Mutations in a minibinder against a PqqD family protein

The binder covered a surface of its target, a PqqD family protein from Bacilli, where an exposed strand edge lay beside helices bearing both hydrophobic and acidic side chains.

Target sequence: MVRKVKRELKIINQDDGAMVLDKSRGIYFQVNAAGVIMLEGLSRGMTMDELVKKLENTFSIDYAQAKTDVNEFIDLLKEMELA

Starting binder, 94 residues: MLEKFRKLLNSPNKKDLAKEGIKLSSEEAKEFLEKYPKLKKFLEENGISPDDYEAYKFSPEEDGPFEGLFLGNEDKKEYRLIIISKNSFVVLAQ

Predicted structure:
Amino acid sequence: MVRKVKRELKIINQDDGAMVLDKSRGIYFQVNAAGVIMLEGLSRGMTMDELVKKLENTFSIDYAQAKTDVNEFIDLLKEMELA
Amino acid sequence: MLEKFRKLLNSPNKKDLAKEGIKLSSEEAKEFLEKYPKLKKFLEENGISPDDYEAYKFSPEEDGPFEGLFLGNEDKKEYRLIIISKNSFVVLAQ
């Protein structure tokens, strides 16, 4: 079960991605366009299945690739204690 | 996995860095960064050059999808631990 992002993060949108800051821990997190979708979706409470479908539709990729991308992104957030 | 590298970030030690990762020459570090244009741009904007920083490449997880890069300049007391994935990179600074 994917939990909401643990901390209120400042998200600064960029041309093809975003920068996310957690200054209290010295963490700088740069994401591309797919990462923005996943990060914003998690902040809004989207489920893993909803994220996968969003990536499939937005980037025209198959289910297996989208699921892998979502799982890898969530694993990274957990390693950084952001989710 | 990250805990041991976080400890190296807080107490950098060349012996431990060489034990946990592979030291890159300045040219090897530049080649590495060519694979990651957004990270390269971020480092440039922050004044971090492979010519001035020692670089160590490591694998954050056995069989995992991430790559790791440790950058350090002992004279400036500036250290960065970087984890790179398909859709993102994370920079931890001392």
């Amino acid at each position: 079960m994917v939990r909401k992002v643990k901390r209120e993060l400042k998200i600064i949108n960029q041309d093809d991605g975003a920068m996310v800051l957690d200054k209290s821990r010295g963490i700088y997190f740069q994401v591309n366009a797919a990462g923005v979708i996943m990060l914003e979706g998690l902040s809004r409470g989207m489920t893993m299945d909803e994220l996968v479908k969003k990536l499939e539709n937005t980037f025209s990729i198959d289910y297996a690739q989208a699921k892998t991308d979502v799982n890898e992104f969530i694993d990274l957030l957990k390693e950084m204690e952001l989710a | 996995m990250l805990e041991k590298f976080r400890k190296l970030l807080n107490s950098p030690n060349k012996k431990d860095l060489a034990k946990e990762g592979i030291k890159l020459s300045s040219e090897e570090a530049k080649e590495f960064l060519e694979k990651y244009p957004k990270l390269k741009k971020f480092l440039e904007e922050n004044g971090i050059s492979p010519d001035d920083y020692e670089a160590y490449k490591f694998s954050p997880e056995e069989d995992g999808p991430f790559e790791g890069l440790f950058l350090g300049n002992e004279d400036k007391k500036e250290y960065r631990l970087i984890i790179i994935s398909k859709n993102s990179f994370v920079v931890l600074a001392q």

Nothing was measured at the bench; every structure and outcome here came from computational prediction. Each mutant was made from, and compared with, the best design so far, called the template. All mutations were in the binder.

1. With glutamine in place of Lys38 and isoleucine in place of Phe42, the binder's predicted hold on the target loosened sharply. Both sat in the binder's third helix, where Lys38 had formed a salt bridge with target Asp16 and Phe42 had grazed target Tyr28. The mutant could not be placed reliably, so its contacts were unknown. Losing the charge pair or the ring's bulk may have contributed. The template was kept.

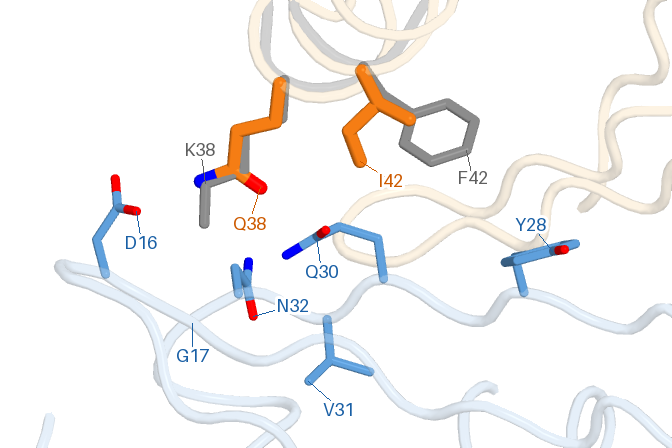
Glutamine in place of Lys38 and isoleucine in place of Phe42, overlaid on the template's pose near target Asp16 and Tyr28, with old side chains gray, new ones orange and target residues blue. Dashes in these pictures mark polar contacts in a single prediction; only those that persist from model to model count as bonds in the text.

2. Looked at valine in place of Ser85 and glycine in place of Asn87. Predicted call: greatly reduced binding. In this binder loop, Ser85 had only brushed target Leu76, but Asn87 had hydrogen-bonded to target Asn32 and rested against it and Met38. No dependable arrangement emerged, and the pair was dropped. Glycine removes the side chain and loosens the backbone, a plausible cause, though valine's share was unknown.

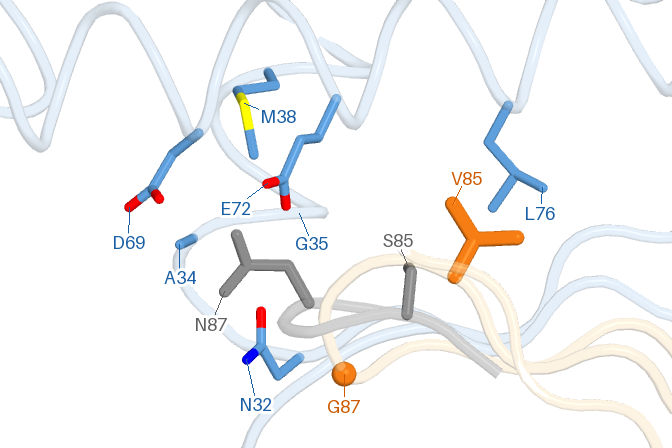
Glycine in place of Asn87 and valine in place of Ser85, overlaid on the template's pose near target Asn32, Met38 and Leu76.

3. Glutamate in place of Val90 and lysine in place of Val91, computed binding outlook: likely strongly negative. On the binder's fourth strand, Val90 had nestled against target Phe29, Leu76 and Met80, while the Val91 backbone had paired with target Tyr28. The mutant's position was uncertain, perhaps because a charge at position 90 would be costly to bury in that hydrophobic patch. Neither mutation was retained.

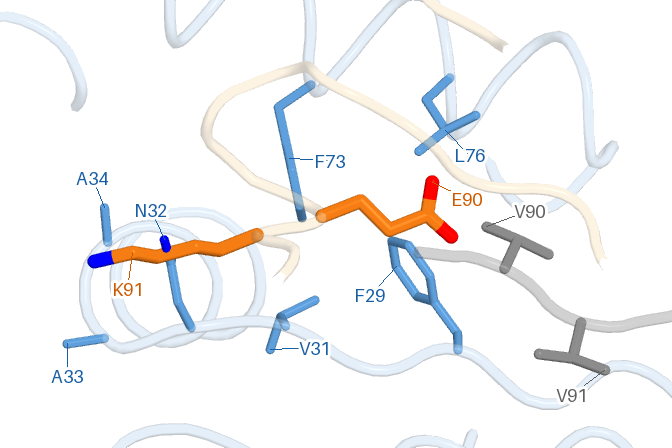
Glutamate in place of Val90 and lysine in place of Val91, overlaid on the template's pose near target Phe29, Val31 and Leu76.

4. As for glutamate in place of Pro65 and methionine in place of Leu92, the binder was predicted to end up binding about as well as before. Loop residue Glu65 only skimmed target Glu72, where proline had packed, and strand residue Met92 kept target Ile27 but lost Met80. Binder Phe66 also left target Leu76. In exchange, binder Leu2 reached target Asp75, binder Arg6 formed a salt bridge with target Glu79, and binder Glu61 no longer crowded that same acid. Gains and losses apparently cancelled, and the template stayed.

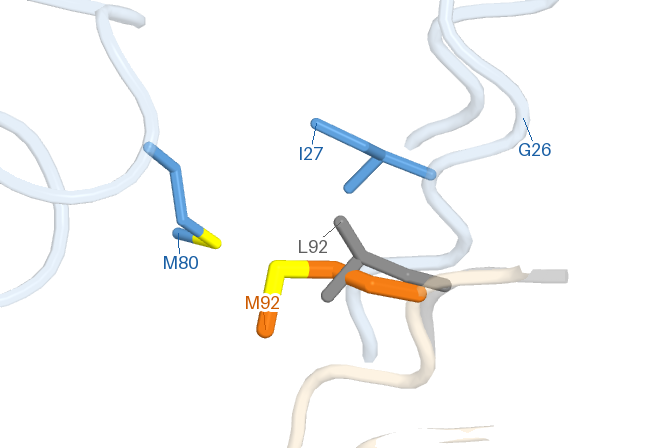
Methionine in place of Leu92, beside target Gly26, Ile27 and Met80.

5. Predicted affinity for the mutant with arginine in place of Glu61 and glutamine in place of Phe89 went far down. Loop residue Glu61 had sat near the like-charged target Glu79, and strand residue Phe89 had lain against target Gln30 and paired with its backbone. Arginine would be expected to relieve the repulsion, so the lost ring seemed the likelier cause, but there was no trustworthy complex to check. Both were discarded.

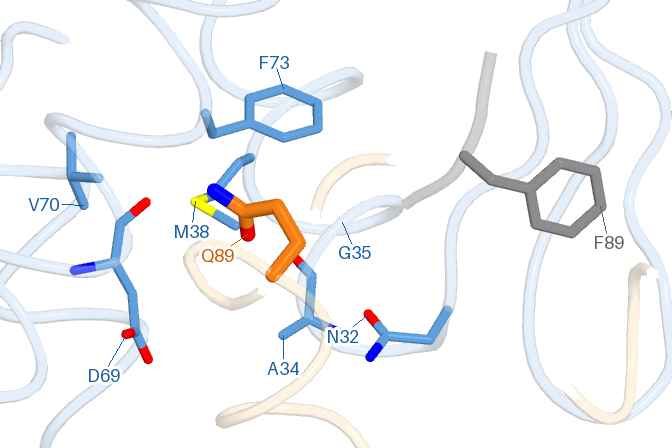
Glutamine in place of Phe89, overlaid on the template's pose near target Asn32, Met38 and Phe73.

6. Given glutamate in place of Lys38 and aspartate in place of Ser88, the binder was expected to bind much less strongly. Lys38 had paired with target Asp16, and loop residue Ser88 had touched target Phe29 and Val31. The mutant found no clear seat and was set aside. One new acid would have faced another acid, and the other a hydrophobic surface, so either could have been responsible.

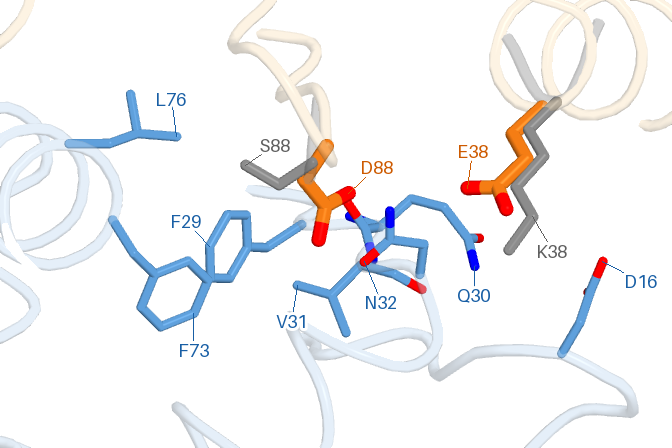
Aspartate in place of Ser88 and glutamate in place of Lys38, overlaid on the template's pose near target Asp16, Phe29 and Val31.

7. With phenylalanine in place of Ser88 and alanine in place of Val90, the modelled hold on the target loosened greatly. Both original residues had leaned on target Phe29, with Val90 also reaching target Leu76 and Met80. The new contacts could not be trusted. Alanine may have left that patch underfilled, although its effect was not separated from phenylalanine's. The template stood.

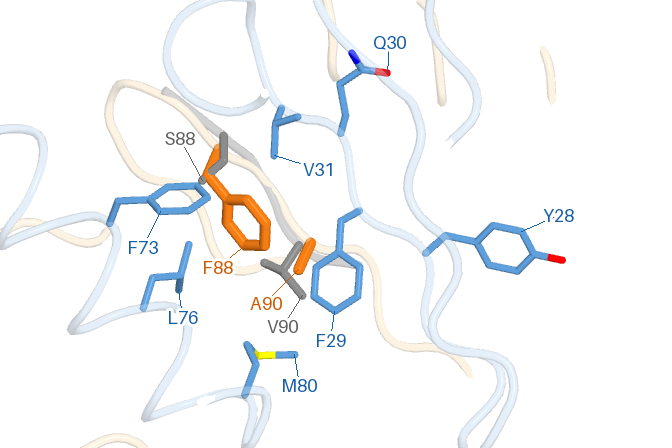
Phenylalanine in place of Ser88 and alanine in place of Val90, near target Phe29, Val31, Leu76 and Met80.

8. Looked at valine in place of Pro65 and leucine in place of Asn87. Predicted call: much weaker binding. Pro65 had rested on target Glu72, and Asn87 had hydrogen-bonded to target Asn32. Placement was unreliable, and the mutant was dropped. Position 65 had already tolerated glutamate, so suspicion fell on leucine, whose side chain cannot form hydrogen bonds.

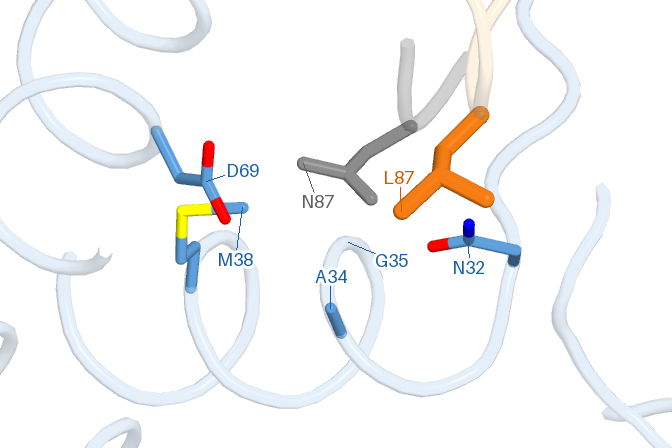
Leucine in place of Asn87, overlaid on the template's pose near target Asn32, Met38 and Asp69.

9. Leucine in place of Phe66 and phenylalanine in place of Leu92, computed binding outlook: likely very negative. Loop residue Phe66 had covered target Leu76, and Leu92 had met target Ile27 and Met80. Both replacements were hydrophobic, yet no convincing complex formed, suggesting that shape mattered at one or both sites. Neither went forward.

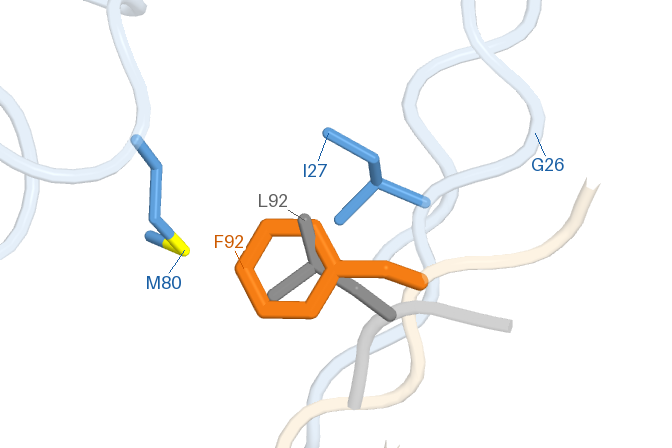
Phenylalanine in place of Leu92, beside target Gly26, Ile27 and Met80.

10. As for isoleucine in place of Ser85 and phenylalanine in place of Leu92, the binder ended up with far worse predicted binding. Ser85 had lightly touched target Leu76, and Leu92 had fitted against target Ile27 and Met80; the new contacts were unresolved. A second loss with Phe92 hinted that a rigid ring fitted poorly where flexible methionine had passed. However, both branched replacements of Ser85 had also accompanied losses. The template was unchanged.

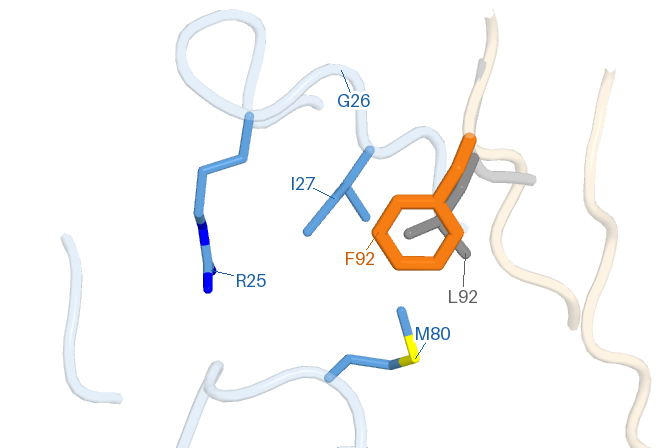
Phenylalanine in place of Leu92, overlaid on the template's pose near target Arg25, Ile27 and Met80.

11. Predicted affinity for the mutant with glutamine in place of Glu61 and methionine in place of Phe89 fell steeply. Glutamine removed a charge near target Glu79, while methionine replaced the ring that had lain on target Gln30. The mutant had no well-defined position and was rejected. As in mutant 5, losing Phe89 was the plausible cause, but Glu61 had changed both times.

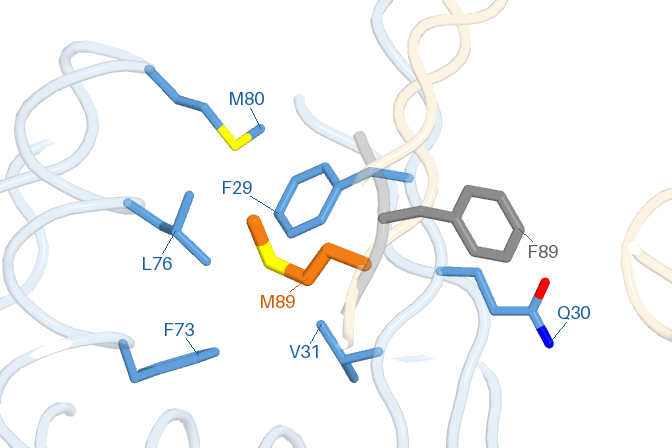
Methionine in place of Phe89, near target Phe29, Gln30 and Val31.

12. Given tryptophan in place of Ser88 and isoleucine in place of Val91, the binder was expected to bind more strongly. Whereas serine had touched target Phe29 and Val31, Trp88 lay against Met38, Asp69, Glu72, Phe73 and Leu76 on the target's helices and hydrogen-bonded to the Asp69 backbone. The binder shifted, and its residue 91 paired with the backbone of target Gln30 instead of Tyr28. The salt bridges from binder Lys38 and Lys86 to target Asp16 and Asp69, respectively, were lost, and binder Glu45 came near target Asp16. Binder Leu2 and Glu61 gained packing against target Ile27 and Glu79. Burial of the broad indole ring probably outweighed the costs, though isoleucine may have helped. This mutant became the template.

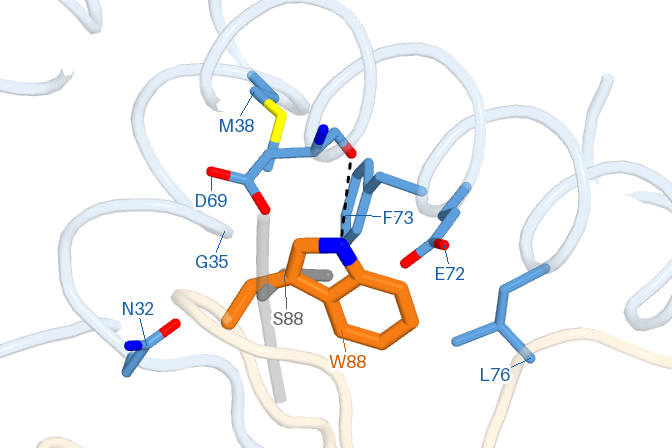
Tryptophan in place of Ser88, with the old binder overlaid on the new pose, near target Met38, Asp69, Glu72, Phe73 and Leu76.

13. With tyrosine in place of Ile83 and leucine in place of Val90, the predicted hold on the target tightened. Tyr83, on the binder's third strand, kept isoleucine's contact with target Leu76. Leu90 retained target Phe29 and Leu76 and added Val31 and Met80, suggesting that its longer side chain filled the patch better, although neither mutation was tested alone. Binder Met1 and Glu61 stopped packing against target Glu79, and binder Leu2 left target Ile27. Both mutations were carried forward.

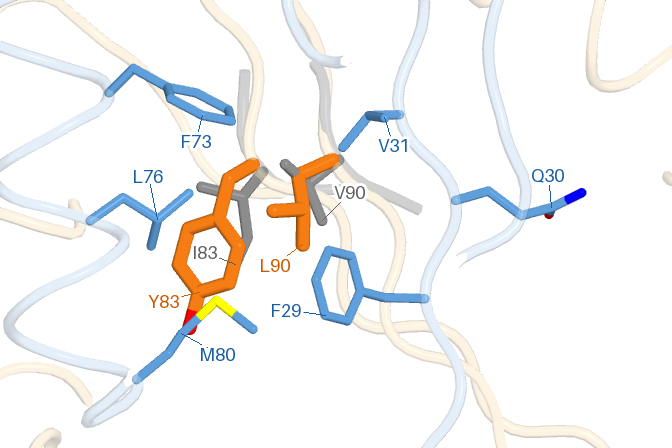
Leucine in place of Val90 and tyrosine in place of Ile83, near target Phe29, Val31, Leu76 and Met80.

14. Looked at glutamine in place of Asn13 and phenylalanine in place of Leu17. Predicted call: little effect on binding. Loop position 13 traded a hydrogen bond to target Glu81 for packing against target Glu79, apparently an even exchange. Position 17 made no consistent contact with the target in either form. The template was kept.

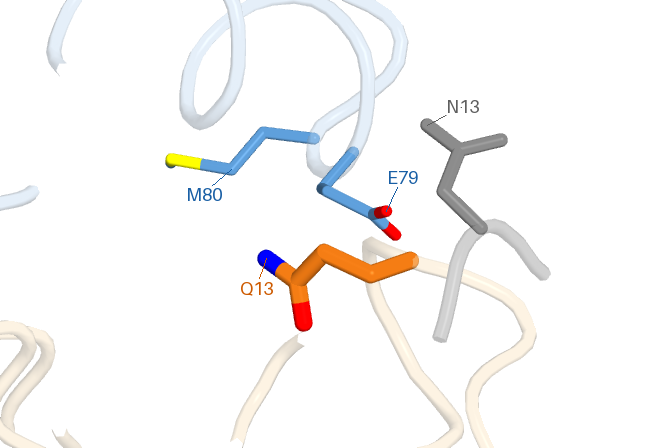
Glutamine in place of Asn13, with the old binder overlaid on the new pose, near target Glu79 and Met80.

15. Leucine in place of Phe42 and proline in place of Ile91, computed binding outlook: likely strongly negative. Phe42 had pressed against target Gln30, and Ile91 had paired with that residue's backbone. Proline lacks an amide hydrogen and distorts strands, which could explain why no reliable complex emerged, though the missing ring may also have mattered. The pair was discarded.

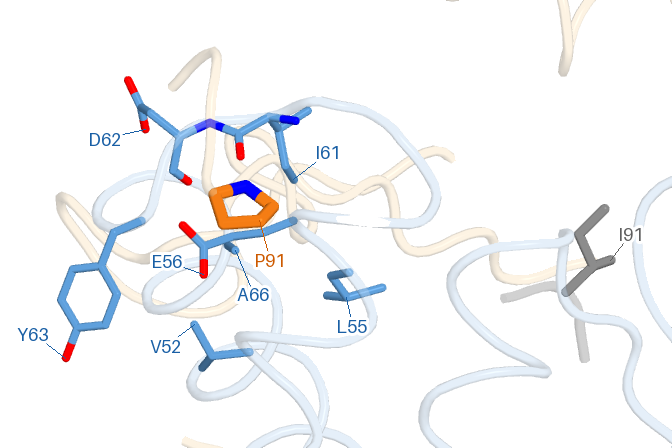
Proline in place of Ile91, overlaid on the template's pose, with target Val52, Leu55, Ile61 and Tyr63 drawn.

16. Predicted affinity for the mutant with lysine in place of Glu61 and leucine in place of Ala93 went up. Glu61 had sat near the negative charge of target Glu79, whereas Lys61 formed a salt bridge with target Asp75. Ala93, at the end of the fourth strand, had scarcely reached target Tyr28; Leu93 paired with its backbone and rested on target Met19 and Gln30. Better charge matching and firmer strand pairing may both have contributed, and both mutations were kept.

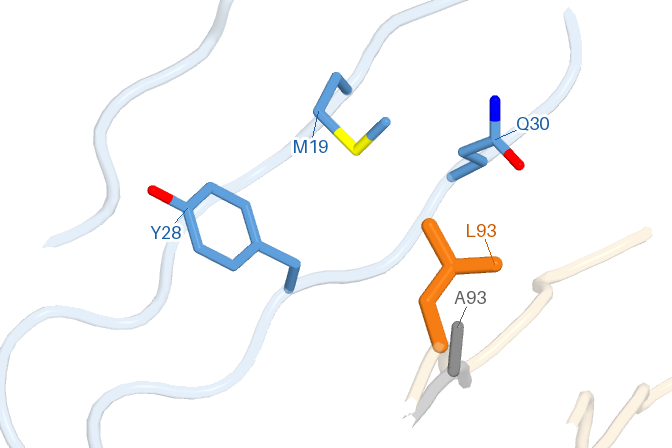
Leucine in place of Ala93, beside target Met19, Tyr28 and Gln30.

The best design was mutant 16, which combined Lys61, Tyr83, Trp88, Leu90, Ile91 and Leu93. It was predicted to bind far better than the starting binder, and its interface was modelled with confidence.

Final binder: MLEKFRKLLNSPNKKDLAKEGIKLSSEEAKEFLEKYPKLKKFLEENGISPDDYEAYKFSPKEDGPFEGLFLGNEDKKEYRLIYISKNWFLILLQ

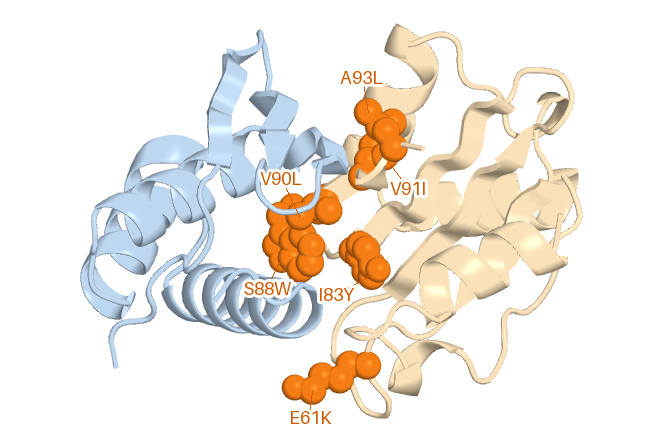
The whole final complex, with the target pale blue, the binder pale orange and side chains that differ from the start shown as orange spheres.

Against this target, the predictions favored a binder strand paired with the exposed target strand, joining the backbones of binder residues 89, 91 and 93 to target Asn32, Gln30 and Tyr28. They also favored substantial hydrophobic side chains: tryptophan at 88 against the target's helices, leucine at 90 on target Phe29, Val31, Leu76 and Met80, and leucine at 93 beside target Met19. Binder Phe66 and Tyr83 added cover over target Leu76. The target's acidic Asp69, Glu72 and Asp75 were met by polar or positive partners, namely binder Asn87, Ser85 and Lys61.

The predictions disfavored mutants with an acid at binder position 88 or 90, alanine at 90, proline in the pairing strand or phenylalanine at 92, as well as those replacing Lys38, Phe42, Ser85, Asn87 or Phe89. Because mutations always came in pairs, and most were tried before the binder shifted, each single-position preference remained an inference.